# Nanobody design against a phage terminase small subunit

The target is the phage terminase small subunit from Alkalibacterium.

Target sequence: MADLKGKQNKFLIAMLENPTTDEAIESANIHRGTAYKYLRDPVFKEALREARKELVMMVTHKLSTAGEKAVLTLLEVIEDEEAPATSRVSASRTVLEYLYRSYENDELLERIEKLEEMQS

Starting nanobody, numbered sequentially along the chain: QVQLAESGGGLVQAGGSLRLSCAASGRTDDIFMMGWFRQAPGKERDFVAGILLYSGITYYADSVKGRFTITRDNYKNTLYLQMDSLKPEDTAVYYCKGVLYDLLTGQYSSVWGQGTLVTVSS

Folding the sequences together gives this model.
């Protein structure tokens, strides 16, 4: 939790909601010199960094949701007896390829863990 | 799109409490930040409180720290502002704001509610 003071909170929110610093300055209705003083402030810089990680978290969440939907779509195609046979084969192949990659990754990780145990 | 609707404003005596609500509807999964702003007559619209929806990090204006609490109900897509120990200087129209990011276009946008009036009498 950032402990910002005065107009720093207003400017922080403006920096998150606008793509450029100039737009944020205008939106926050603060003097340009004050804005750049805040941007140099280590406490403010850390608060801005933490808040921008929020966009990464949102993007990651959306990508995970899209991945889940993609899997469900593949399964729906596989189960649809009226879908073109080529589509059902392609979806089946995609699912099997993903499954094999998952198996390979689990087996590799298990071997690495055993080697690390022997080295400790 | 996204629409915001505030409720819960009214008249209250100094020292009292109110809880404001902001219901979000539409394509709400693009919202990454929400907040409360207020505008007293003849003054600029000022920041009150904000929340980052994925991390839960909150921000407060100095004038409301310790008295106001911002929270969100993830299941109802509703933002709350609990206002305790109200003072006459808290009298204003309170606005809910949402900040959106569209992953496909890379565009930021924001949406405001219509506002709800809070009047604190002495």
């Amino acid at each position: 939790m950032a402990d910002l003071k005065g107009k720093q909170n207003k400017f922080l929110i403006a920096m998150l909601e606008n793509p450029t610093t100039d737009e944020a300055i205008e939106s926050a209705n603060i003097h340009r010199g004050t804005a750049y003083k805040y941007l140099r402030d280590p406490v403010f810089k850390e608060a801005l960094r933490e808040a921008r990680k929020e966009l990464v978290m949102m993007v990651t969440h959306k990508l995970s949701t899209a991945g889940e939907k993609a899997v469900l779509t593949l399964l729906e195609v596989i189960e649809d007896e009226e879908a073109p046979a080529t589509s059902r084969v392609s979806a089946s192949r995609t699912v099997l390829e993903y499954l094999y990659r998952s198996y390979e990754n689990d087996e590799l990780l298990e071997r690495i863990e055993k080697l690390e145990e022997m080295q400790s | 799109q996204v629409q915001l609707a505030e409720s819960g404003g009214g008249l209250v005596q100094a020292g009292g409490s109110l809880r404001l609500s902001c219901a979000a509807s539409g394509r709400t999964d693009d919202i990454f930040m929400m907040g409360w702003f207020r505008q007293a007559p003849g003054k600029e619209r000022d920041f009150v409180a904000g929340i980052l929806l994925y991390s839960g990090i909150t921000y407060y204006a100095d004038s409301v720290k310790g008295r106001f609490t911002i929270t969100r109900d993830n299941y109802k897509n509703t933002l709350y502002l609990q206002m305790d120990s109200l003072k006459p200087e808290d009298t204003a129209v309170y606005y809910c704001k949402g900040v959106l990011y569209d992953l496909l276009t890379g565009q930021y946008s924001s949406v405001w509610g219509q506002g709800t009036l809070v009047t604190v009498s002495s």

All structures and all shifts in binding described here come from prediction, not from measurement.

## Trial 1: Leu52→Asn/Ser55→Ile

The CDR2 changes Leu52→Asn/Ser55→Ile score far below the starting design, which remains the baseline. In the baseline, binder Leu52 rests against target Ala51 and Glu54. Binder Ser55 hydrogen-bonds to that glutamate through both backbone and side chain, and touches target Met57.

The variant cannot be placed reliably on the target, so its contacts are unknown. Asparagine puts a polar amide where leucine supplied nonpolar packing, and isoleucine lacks the serine hydroxyl. Either could contribute, and the pair does not separate them.

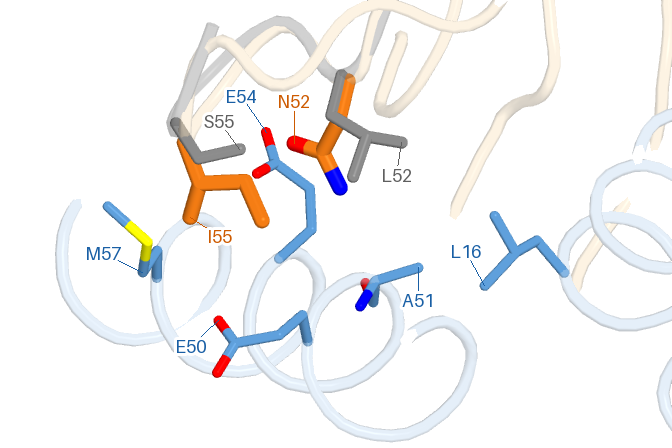
Leu52→Asn/Ser55→Ile, with the variant laid onto the baseline pose, showing old side chains in gray, new ones in orange and target residues, including Ala51, Glu54 and Met57, in blue. In every panel, a dashed line is a polar contact in that particular model; the discussion ignores those that don't recur across predictions.

## Trial 2: Tyr101→Phe/Tyr108→Leu

With Tyr101→Phe/Tyr108→Leu in CDR3, the design ranks about level with the baseline, and neither change is kept. Binder Phe101 preserves the tyrosine's contacts with target Leu55 and Met58 and adds Val59, which suggests that this nonpolar patch has little use for the hydroxyl. Binder Tyr108 lies against target Glu17, Pro19 and Leu55, whereas Leu108 meets Ile13, Leu16 and Glu17. One set of packing partners appears to be exchanged for another of similar value.

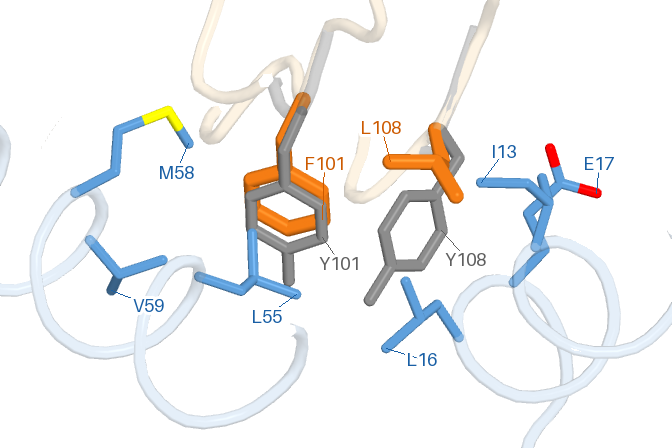
Tyr101→Phe/Tyr108→Leu near target Ile13, Leu16, Glu17, Leu55, Met58 and Val59, with the old binder laid onto the new pose.

## Trial 3: Asp30→Asn/Phe32→Ala

The CDR1 pair Asp30→Asn/Phe32→Ala comes out behind in the prediction and is discarded. In the baseline, binder Asp30 forms a salt bridge with target Lys62, and binder Phe32 covers Glu54, Leu55 and Met58 on a target helix. No dependable arrangement emerges for the variant. Asparagine removes the charge needed for the salt bridge and alanine removes the ring, so both losses are plausible causes.

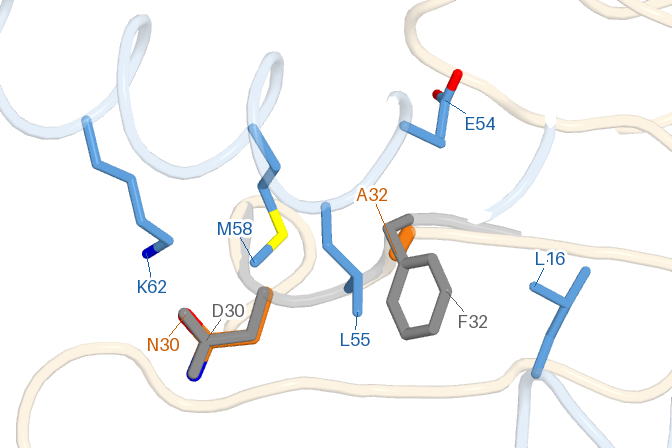
Asp30→Asn/Phe32→Ala near target Glu54, Leu55, Met58 and Lys62, with the variant laid onto the baseline pose.

## Trial 4: Tyr54→Asn/Leu103→Glu

Tyr54→Asn/Leu103→Glu ranks worse, leaving the baseline in place. Binder Tyr54, in CDR2, spreads across target Glu54, Met57, Met58 and His61, and its backbone bonds to the glutamate. Binder Leu103, in CDR3, sits against target Val59 and Lys62.

The variant's position is uncertain, but both changes bring polar groups to sites of largely nonpolar packing, which may explain the decline. A glutamate could in principle pair with target Lys62, yet the two changes together show no such benefit.

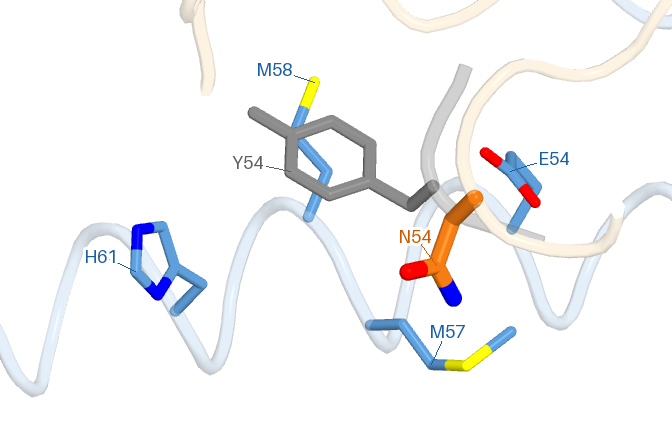
Tyr54→Asn beside target Glu54, Met57, Met58 and His61.

## Trial 5: Leu53→Tyr/Ser55→Asn

The variant carrying Leu53→Tyr/Ser55→Asn scores below the baseline and is dropped. Both original CDR2 residues make backbone hydrogen bonds to target Glu54, with the side chain of binder Ser55 also taking part. Backbone bonds can survive a substitution, but only if the loop holds its shape. The larger side chains may disturb that shape, although the modelled complex is too uncertain to show it.

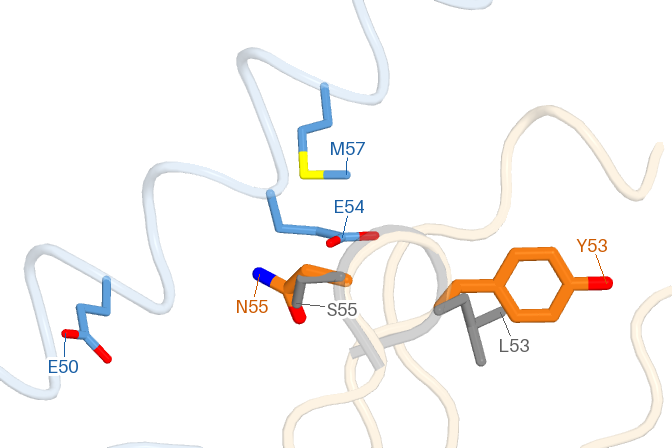
Leu53→Tyr/Ser55→Asn with target Glu50, Glu54 and Met57.

## Trial 6: Tyr54→Met/Tyr108→Phe

The prediction is essentially unchanged by Tyr54→Met/Tyr108→Phe, and the baseline stands. Binder Met54 keeps the backbone bond to target Glu54 and all the tyrosine's packing partners, so a flexible nonpolar chain seems able to replace the ring. Binder Phe108 retains target Glu17 and Leu55 while trading Pro19 for Leu16. Elsewhere, binder Tyr59 gains a hydrogen bond to target Glu50, and binder Asp29 loses its salt bridge to target Lys62. These effects may offset each other.

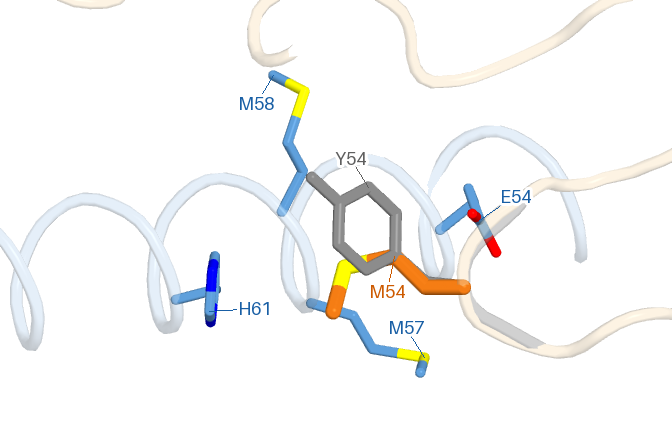
Tyr54→Met beside target Glu54, Met57, Met58 and His61, with the old binder laid onto the new pose.

## Trial 7: Ile31→Tyr/Phe32→Arg

Ile31→Tyr/Phe32→Arg, in CDR1, ranks far worse than the baseline and is not retained. Binder Ile31 only grazes target Met58, whereas binder Phe32 is well seated against target Glu54, Leu55 and Met58. The variant has no trustworthy placement. Burying a charged arginine against leucine and methionine would probably be costly, even with a glutamate nearby. That reading agrees with trial 3, where the ring is also removed, but the bulky tyrosine at position 31 may share the responsibility.

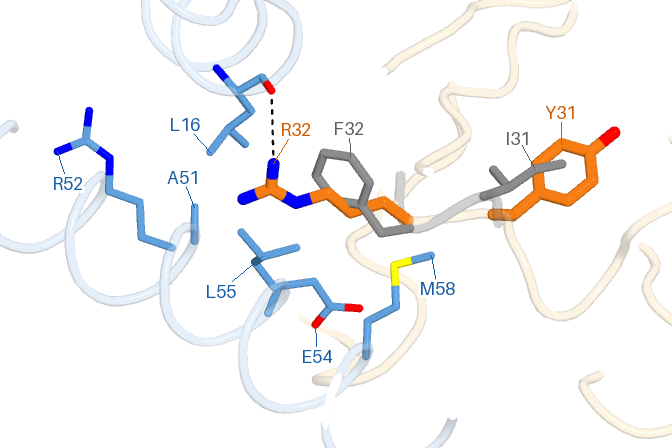
Ile31→Tyr/Phe32→Arg among target residues including Ala51, Glu54, Leu55 and Met58.

## Trial 8: Ser55→Val/Ile57→Phe

The CDR2 changes Ser55→Val/Ile57→Phe score about the same as the baseline and are not carried forward. Binder Val55 gives up the serine's side-chain hydrogen bond to target Glu54, but keeps the backbone bond and fits against target Lys53, Glu54 and Met57. Binder Phe57 reaches target Glu46, Ala47 and Glu50, where isoleucine only brushes Glu50. Binder Tyr108 meanwhile loses touch with target Leu55.

The broader packing yields no net gain, perhaps because it merely compensates for these losses. The serine hydroxyl appears dispensable in this combination.

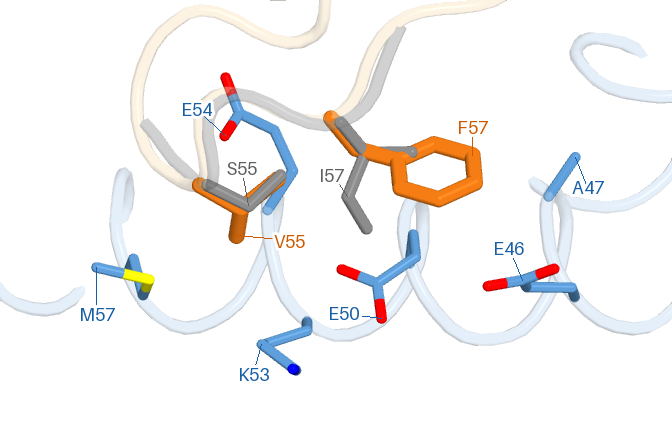
Ser55→Val/Ile57→Phe near target Glu46, Ala47, Glu50, Lys53, Glu54 and Met57, with the old binder laid onto the new pose.

## Trial 9: Met33→Ala/Leu53→Val

Met33→Ala/Leu53→Val comes out ahead in the prediction and becomes the baseline. Binder Met33, in CDR1, contacts target Ile13 and Leu16, while Ala33 has no consistent partner on the target. In CDR2, Val53 makes the same backbone bond to target Glu54 as leucine.

The contacts do not explain the improvement. Smaller side chains might let the loops settle more comfortably, but this is conjecture, and neither change is tested alone.

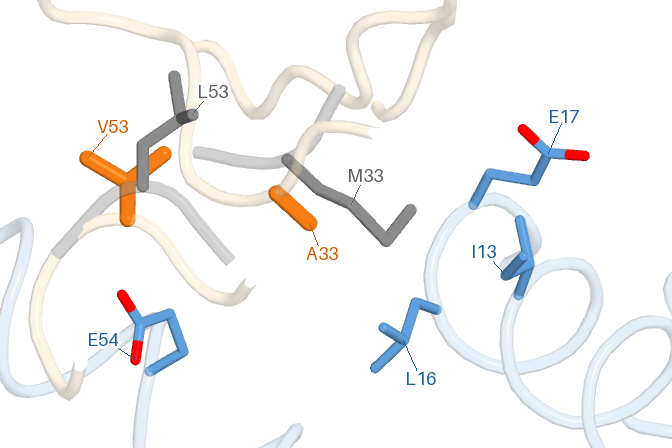
Met33→Ala/Leu53→Val with target Ile13, Leu16, Glu17 and Glu54.

## Trial 10: Ile31→Leu/Ser110→Thr

Adding Ile31→Leu/Ser110→Thr gives a design that scores above the baseline, and both changes are kept. Each lies at the margin of the interface. In CDR1, Leu31 lightly touches target Met58, where Ile31 now has no persistent contact. In CDR3, Thr110 loses the serine's faint contact with target Glu17.

The binder as a whole also shifts. Its Phe32 leaves target Leu16 and gains Met1 and Ala51, while its framework residue Phe47 moves from target Asn9 and Ile13 to Asp3. The gain may owe more to this repositioning than to direct contacts of the new side chains.

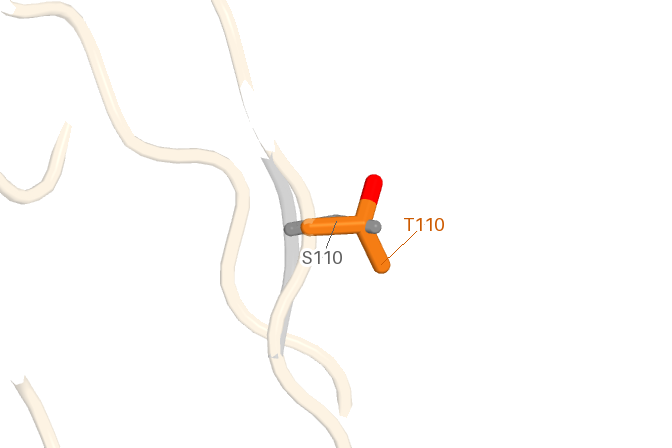
Ser110→Thr, with the old binder laid onto the new pose and no target residue near enough to be drawn.

## Trial 11: Leu52→Tyr/Tyr108→Phe

The pair Leu52→Tyr/Tyr108→Phe ranks better and is carried into the baseline. Binder Leu52 contacts target Glu50 and Glu54, and the larger Tyr52 keeps both while extending to Met1 and Ala51. Binder Phe108 reproduces the tyrosine's current contacts, lying against target Ile13, Leu16 and Glu17 with a backbone bond to Glu17. Elsewhere, binder Asp29 gains a backbone bond to target Lys62, and binder Phe32 loses target Ala51.

The broad ring at position 52 is a plausible source of the gain, since it spans the target's N terminus and the neighbouring helix. A contribution from Phe108 cannot be excluded.

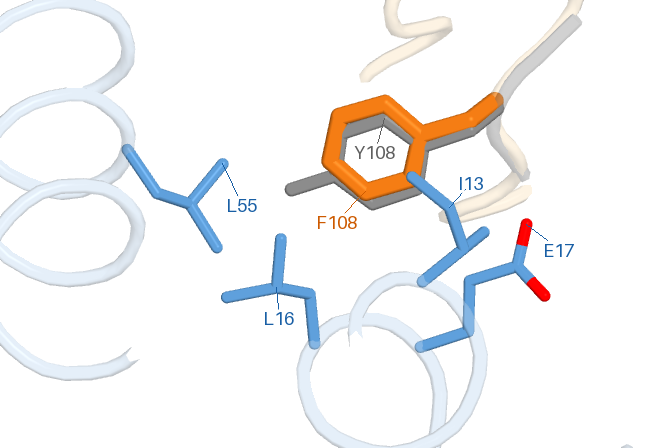
Tyr108→Phe beside target Ile13, Leu16, Glu17 and Leu55.

## Trial 12: Tyr54→Phe/Tyr101→Phe

Tyr54→Phe/Tyr101→Phe comes out roughly even with the baseline, so both tyrosines stay. Binder Phe54 maintains the backbone bond to target Glu54 and the packing against Glu54, Met57, Met58 and His61. Binder Phe101 still meets target Leu55 and Met58. Removing the hydroxyls leaves these contacts intact, which suggests that the rings do the side chains' work at both sites.

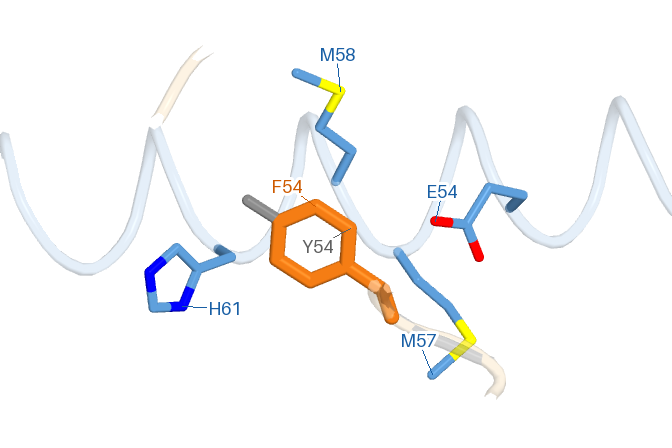
Tyr54→Phe with target Glu54, Met57, Met58 and His61.

## Trial 13: Tyr54→Leu/Ile57→Val

With Tyr54→Leu/Ile57→Val, the design ranks about the same, and the baseline is unchanged. Binder Leu54 holds the backbone bond to target Glu54 and the contacts with Met57 and Met58, but lacks the ring's packing against Glu54 and His61. The shorter Val57 scarcely reaches target Glu50, and binder Tyr59 loses its hydrogen bond to that residue.

In return, binder Phe32 picks up target Ala51 and binder Phe108 picks up target Leu55. These gains may balance the losses, or covering the methionines may be the main task of position 54.

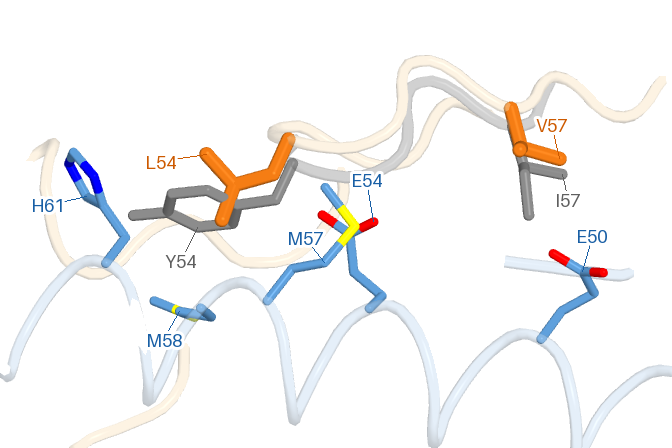
Tyr54→Leu/Ile57→Val near target Glu50, Glu54, Met57, Met58 and His61.

## Trial 14: Gly106→Lys/Phe108→Lys

The CDR3 changes Gly106→Lys/Phe108→Lys come out behind in the prediction and are set aside. Binder Lys106, like the glycine, only skims target Glu17. Binder Lys108 keeps target Ile13 but loses the phenylalanine's packing against Leu16 and Glu17, along with the backbone bond to Glu17. Binder Asp29 also loses its bond to target Lys62, while binder Ser55 and Leu103 gain contacts with target Lys53 and Met58, respectively.

Neither lysine forms a salt bridge with target Glu17. Despite that nearby charge, the patch seems to prefer a hydrophobic partner, consistent with its tolerance of tyrosine, phenylalanine and leucine at position 108.

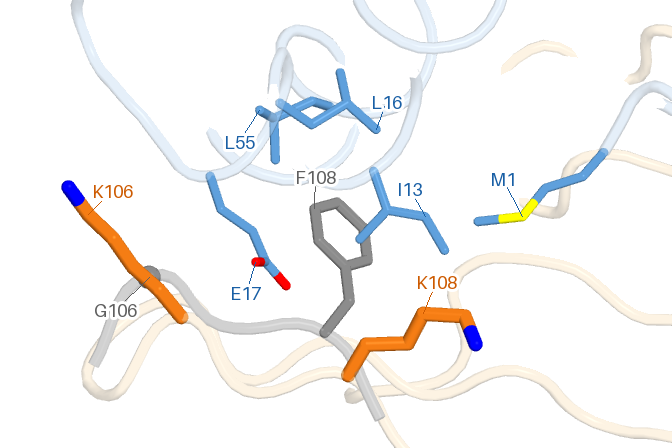
Gly106→Lys/Phe108→Lys with target Met1, Ile13, Leu16, Glu17 and Leu55.

## Trial 15: Ile51→Leu/Tyr54→His

Ile51→Leu/Tyr54→His scores on a par with the baseline and is not adopted. Binder position 51, in CDR2, has only marginal contact with target Met1 with either side chain. Binder His54 preserves the tyrosine's packing and backbone bond, and adds a side-chain hydrogen bond to target Glu54. The added bond brings no evident advantage, possibly because polar groups must give up bonds to water before they can bond to each other.

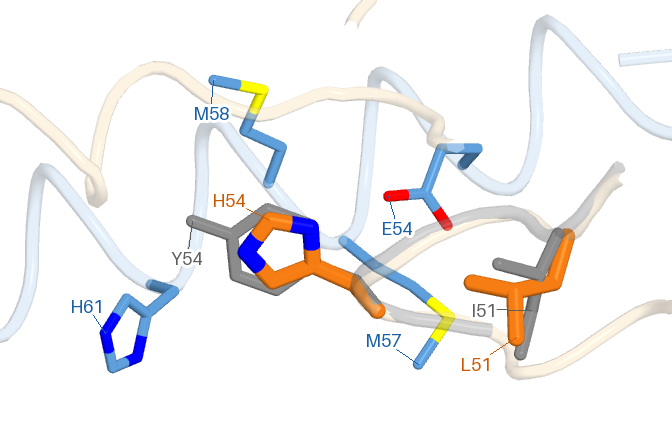
Ile51→Leu/Tyr54→His with target Glu54, Met57, Met58 and His61.

## Trial 16: Ala33→Gly/Tyr52→Ile

The variant with Ala33→Gly/Tyr52→Ile scores far below the baseline, which is retained. Binder Gly33 loses the alanine's slight contact with target Met1. Binder Ile52 meets only target Glu54, giving up the tyrosine's reach to Met1, Glu50 and Ala51. The binder shifts, breaking the backbone bonds from its Asp29 to target Lys62 and from its Val53 to target Glu54, and separating its Phe47 from target Asp3.

The damage thus extends beyond the changed sites. Isoleucine branches close to the backbone and may fit position 52 less well than either leucine or tyrosine, while glycine may loosen CDR1.

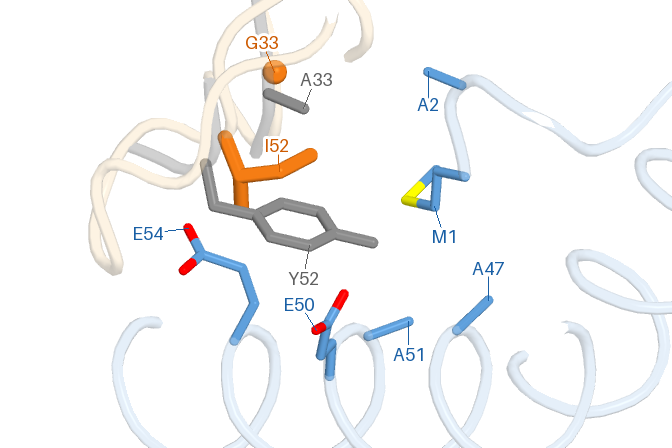
Ala33→Gly/Tyr52→Ile among target residues including Met1, Glu50, Ala51 and Glu54.

## Trial 17: Asp29→Gly/Phe32→Tyr

Asp29→Gly/Phe32→Tyr leaves the ranking about where it is, and neither change is kept. Binder Gly29 preserves the hydrogen bond to target Lys62, which runs through the backbone and needs no aspartate side chain. Binder Tyr32 covers target Met1, Glu54, Leu55 and Met58 as phenylalanine does, and adds a hydrogen bond to the backbone of target Ala51. Set beside the alanine and arginine variants, this supports a preference for an aromatic ring at position 32.

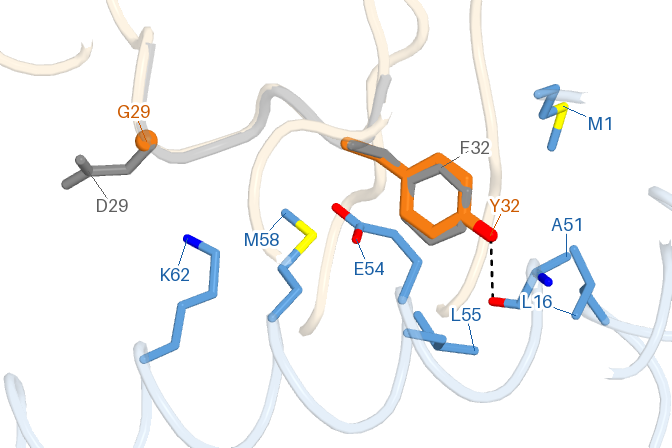
Asp29→Gly/Phe32→Tyr near target Met1, Ala51, Glu54, Leu55, Met58 and Lys62.

## Trial 18: Tyr54→Phe/Ile57→Thr

The changes Tyr54→Phe/Ile57→Thr score about level with the baseline and are not taken up. Binder Phe54 again reproduces the tyrosine's contacts. Binder Thr57 makes only glancing contact with target Glu50, against which isoleucine rests, and binder Tyr59 loses its hydrogen bond to the same glutamate. As in trial 13, loosening this edge of the interface appears to cost little.

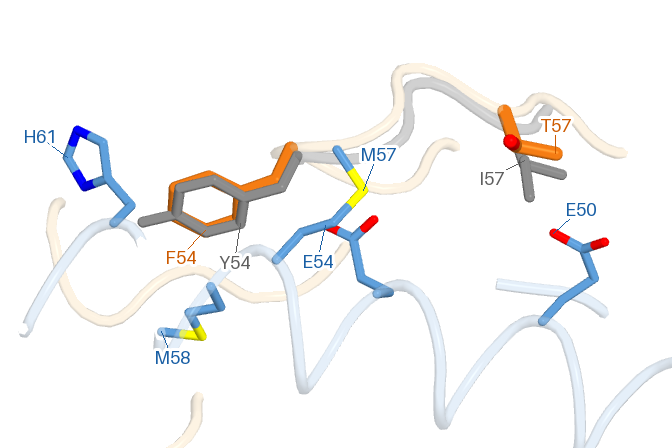
Tyr54→Phe/Ile57→Thr with target Glu50, Glu54, Met57, Met58 and His61.

## Final design

The best design overall is the baseline established in trial 11, carrying Ile31→Leu/Met33→Ala/Leu52→Tyr/Leu53→Val/Tyr108→Phe/Ser110→Thr. It ranks far better than the starting nanobody, and its interface is predicted with moderate confidence.

Final sequence: QVQLAESGGGLVQAGGSLRLSCAASGRTDDLFAMGWFRQAPGKERDFVAGIYVYSGITYYADSVKGRFTITRDNYKNTLYLQMDSLKPEDTAVYYCKGVLYDLLTGQFSTVWGQGTLVTVSS

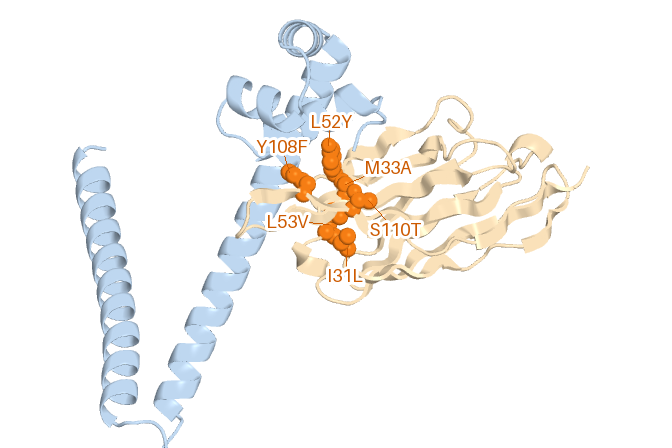
The whole final complex, with the target in pale blue, the binder in pale orange and the side chains that differ from the start as orange spheres.

## What the predictions favor

The predictions favor a binder that covers the target helix from Glu50 to Lys62 with aromatic and nonpolar side chains, while also reaching target Met1 and the patch formed by Ile13, Leu16 and Glu17. Backbone hydrogen bonds accompany this packing, from binder positions 53 to 55 to target Glu54, from 29 to target Lys62, and from 108 to target Glu17. Because all changes come in pairs, preferences at single positions remain inferences.

On the binder, the favored residues are phenylalanine or tyrosine at 32 and 101, and tyrosine at 52. Position 54 calls for a side chain that covers target Met57 and Met58, with tyrosine, phenylalanine, methionine, leucine and histidine all tolerated. Position 108 suits a large hydrophobic residue, and leucine is retained at 103. Alanine at 33 with valine at 53, and leucine at 31 with threonine at 110, are favored even though their side chains make little direct contact.

The changes to avoid, since they appear in designs that rank worse, are loss of the ring at 32, asparagine or isoleucine at 52, asparagine at 54, glycine at 33, tyrosine at 53 with asparagine at 55, and charged residues at 103 or 108. Extra side-chain hydrogen bonds bring no clear predicted gain, whereas preserving the nonpolar cover and the CDR2 backbone bonds is common to every design that holds or improves its rank.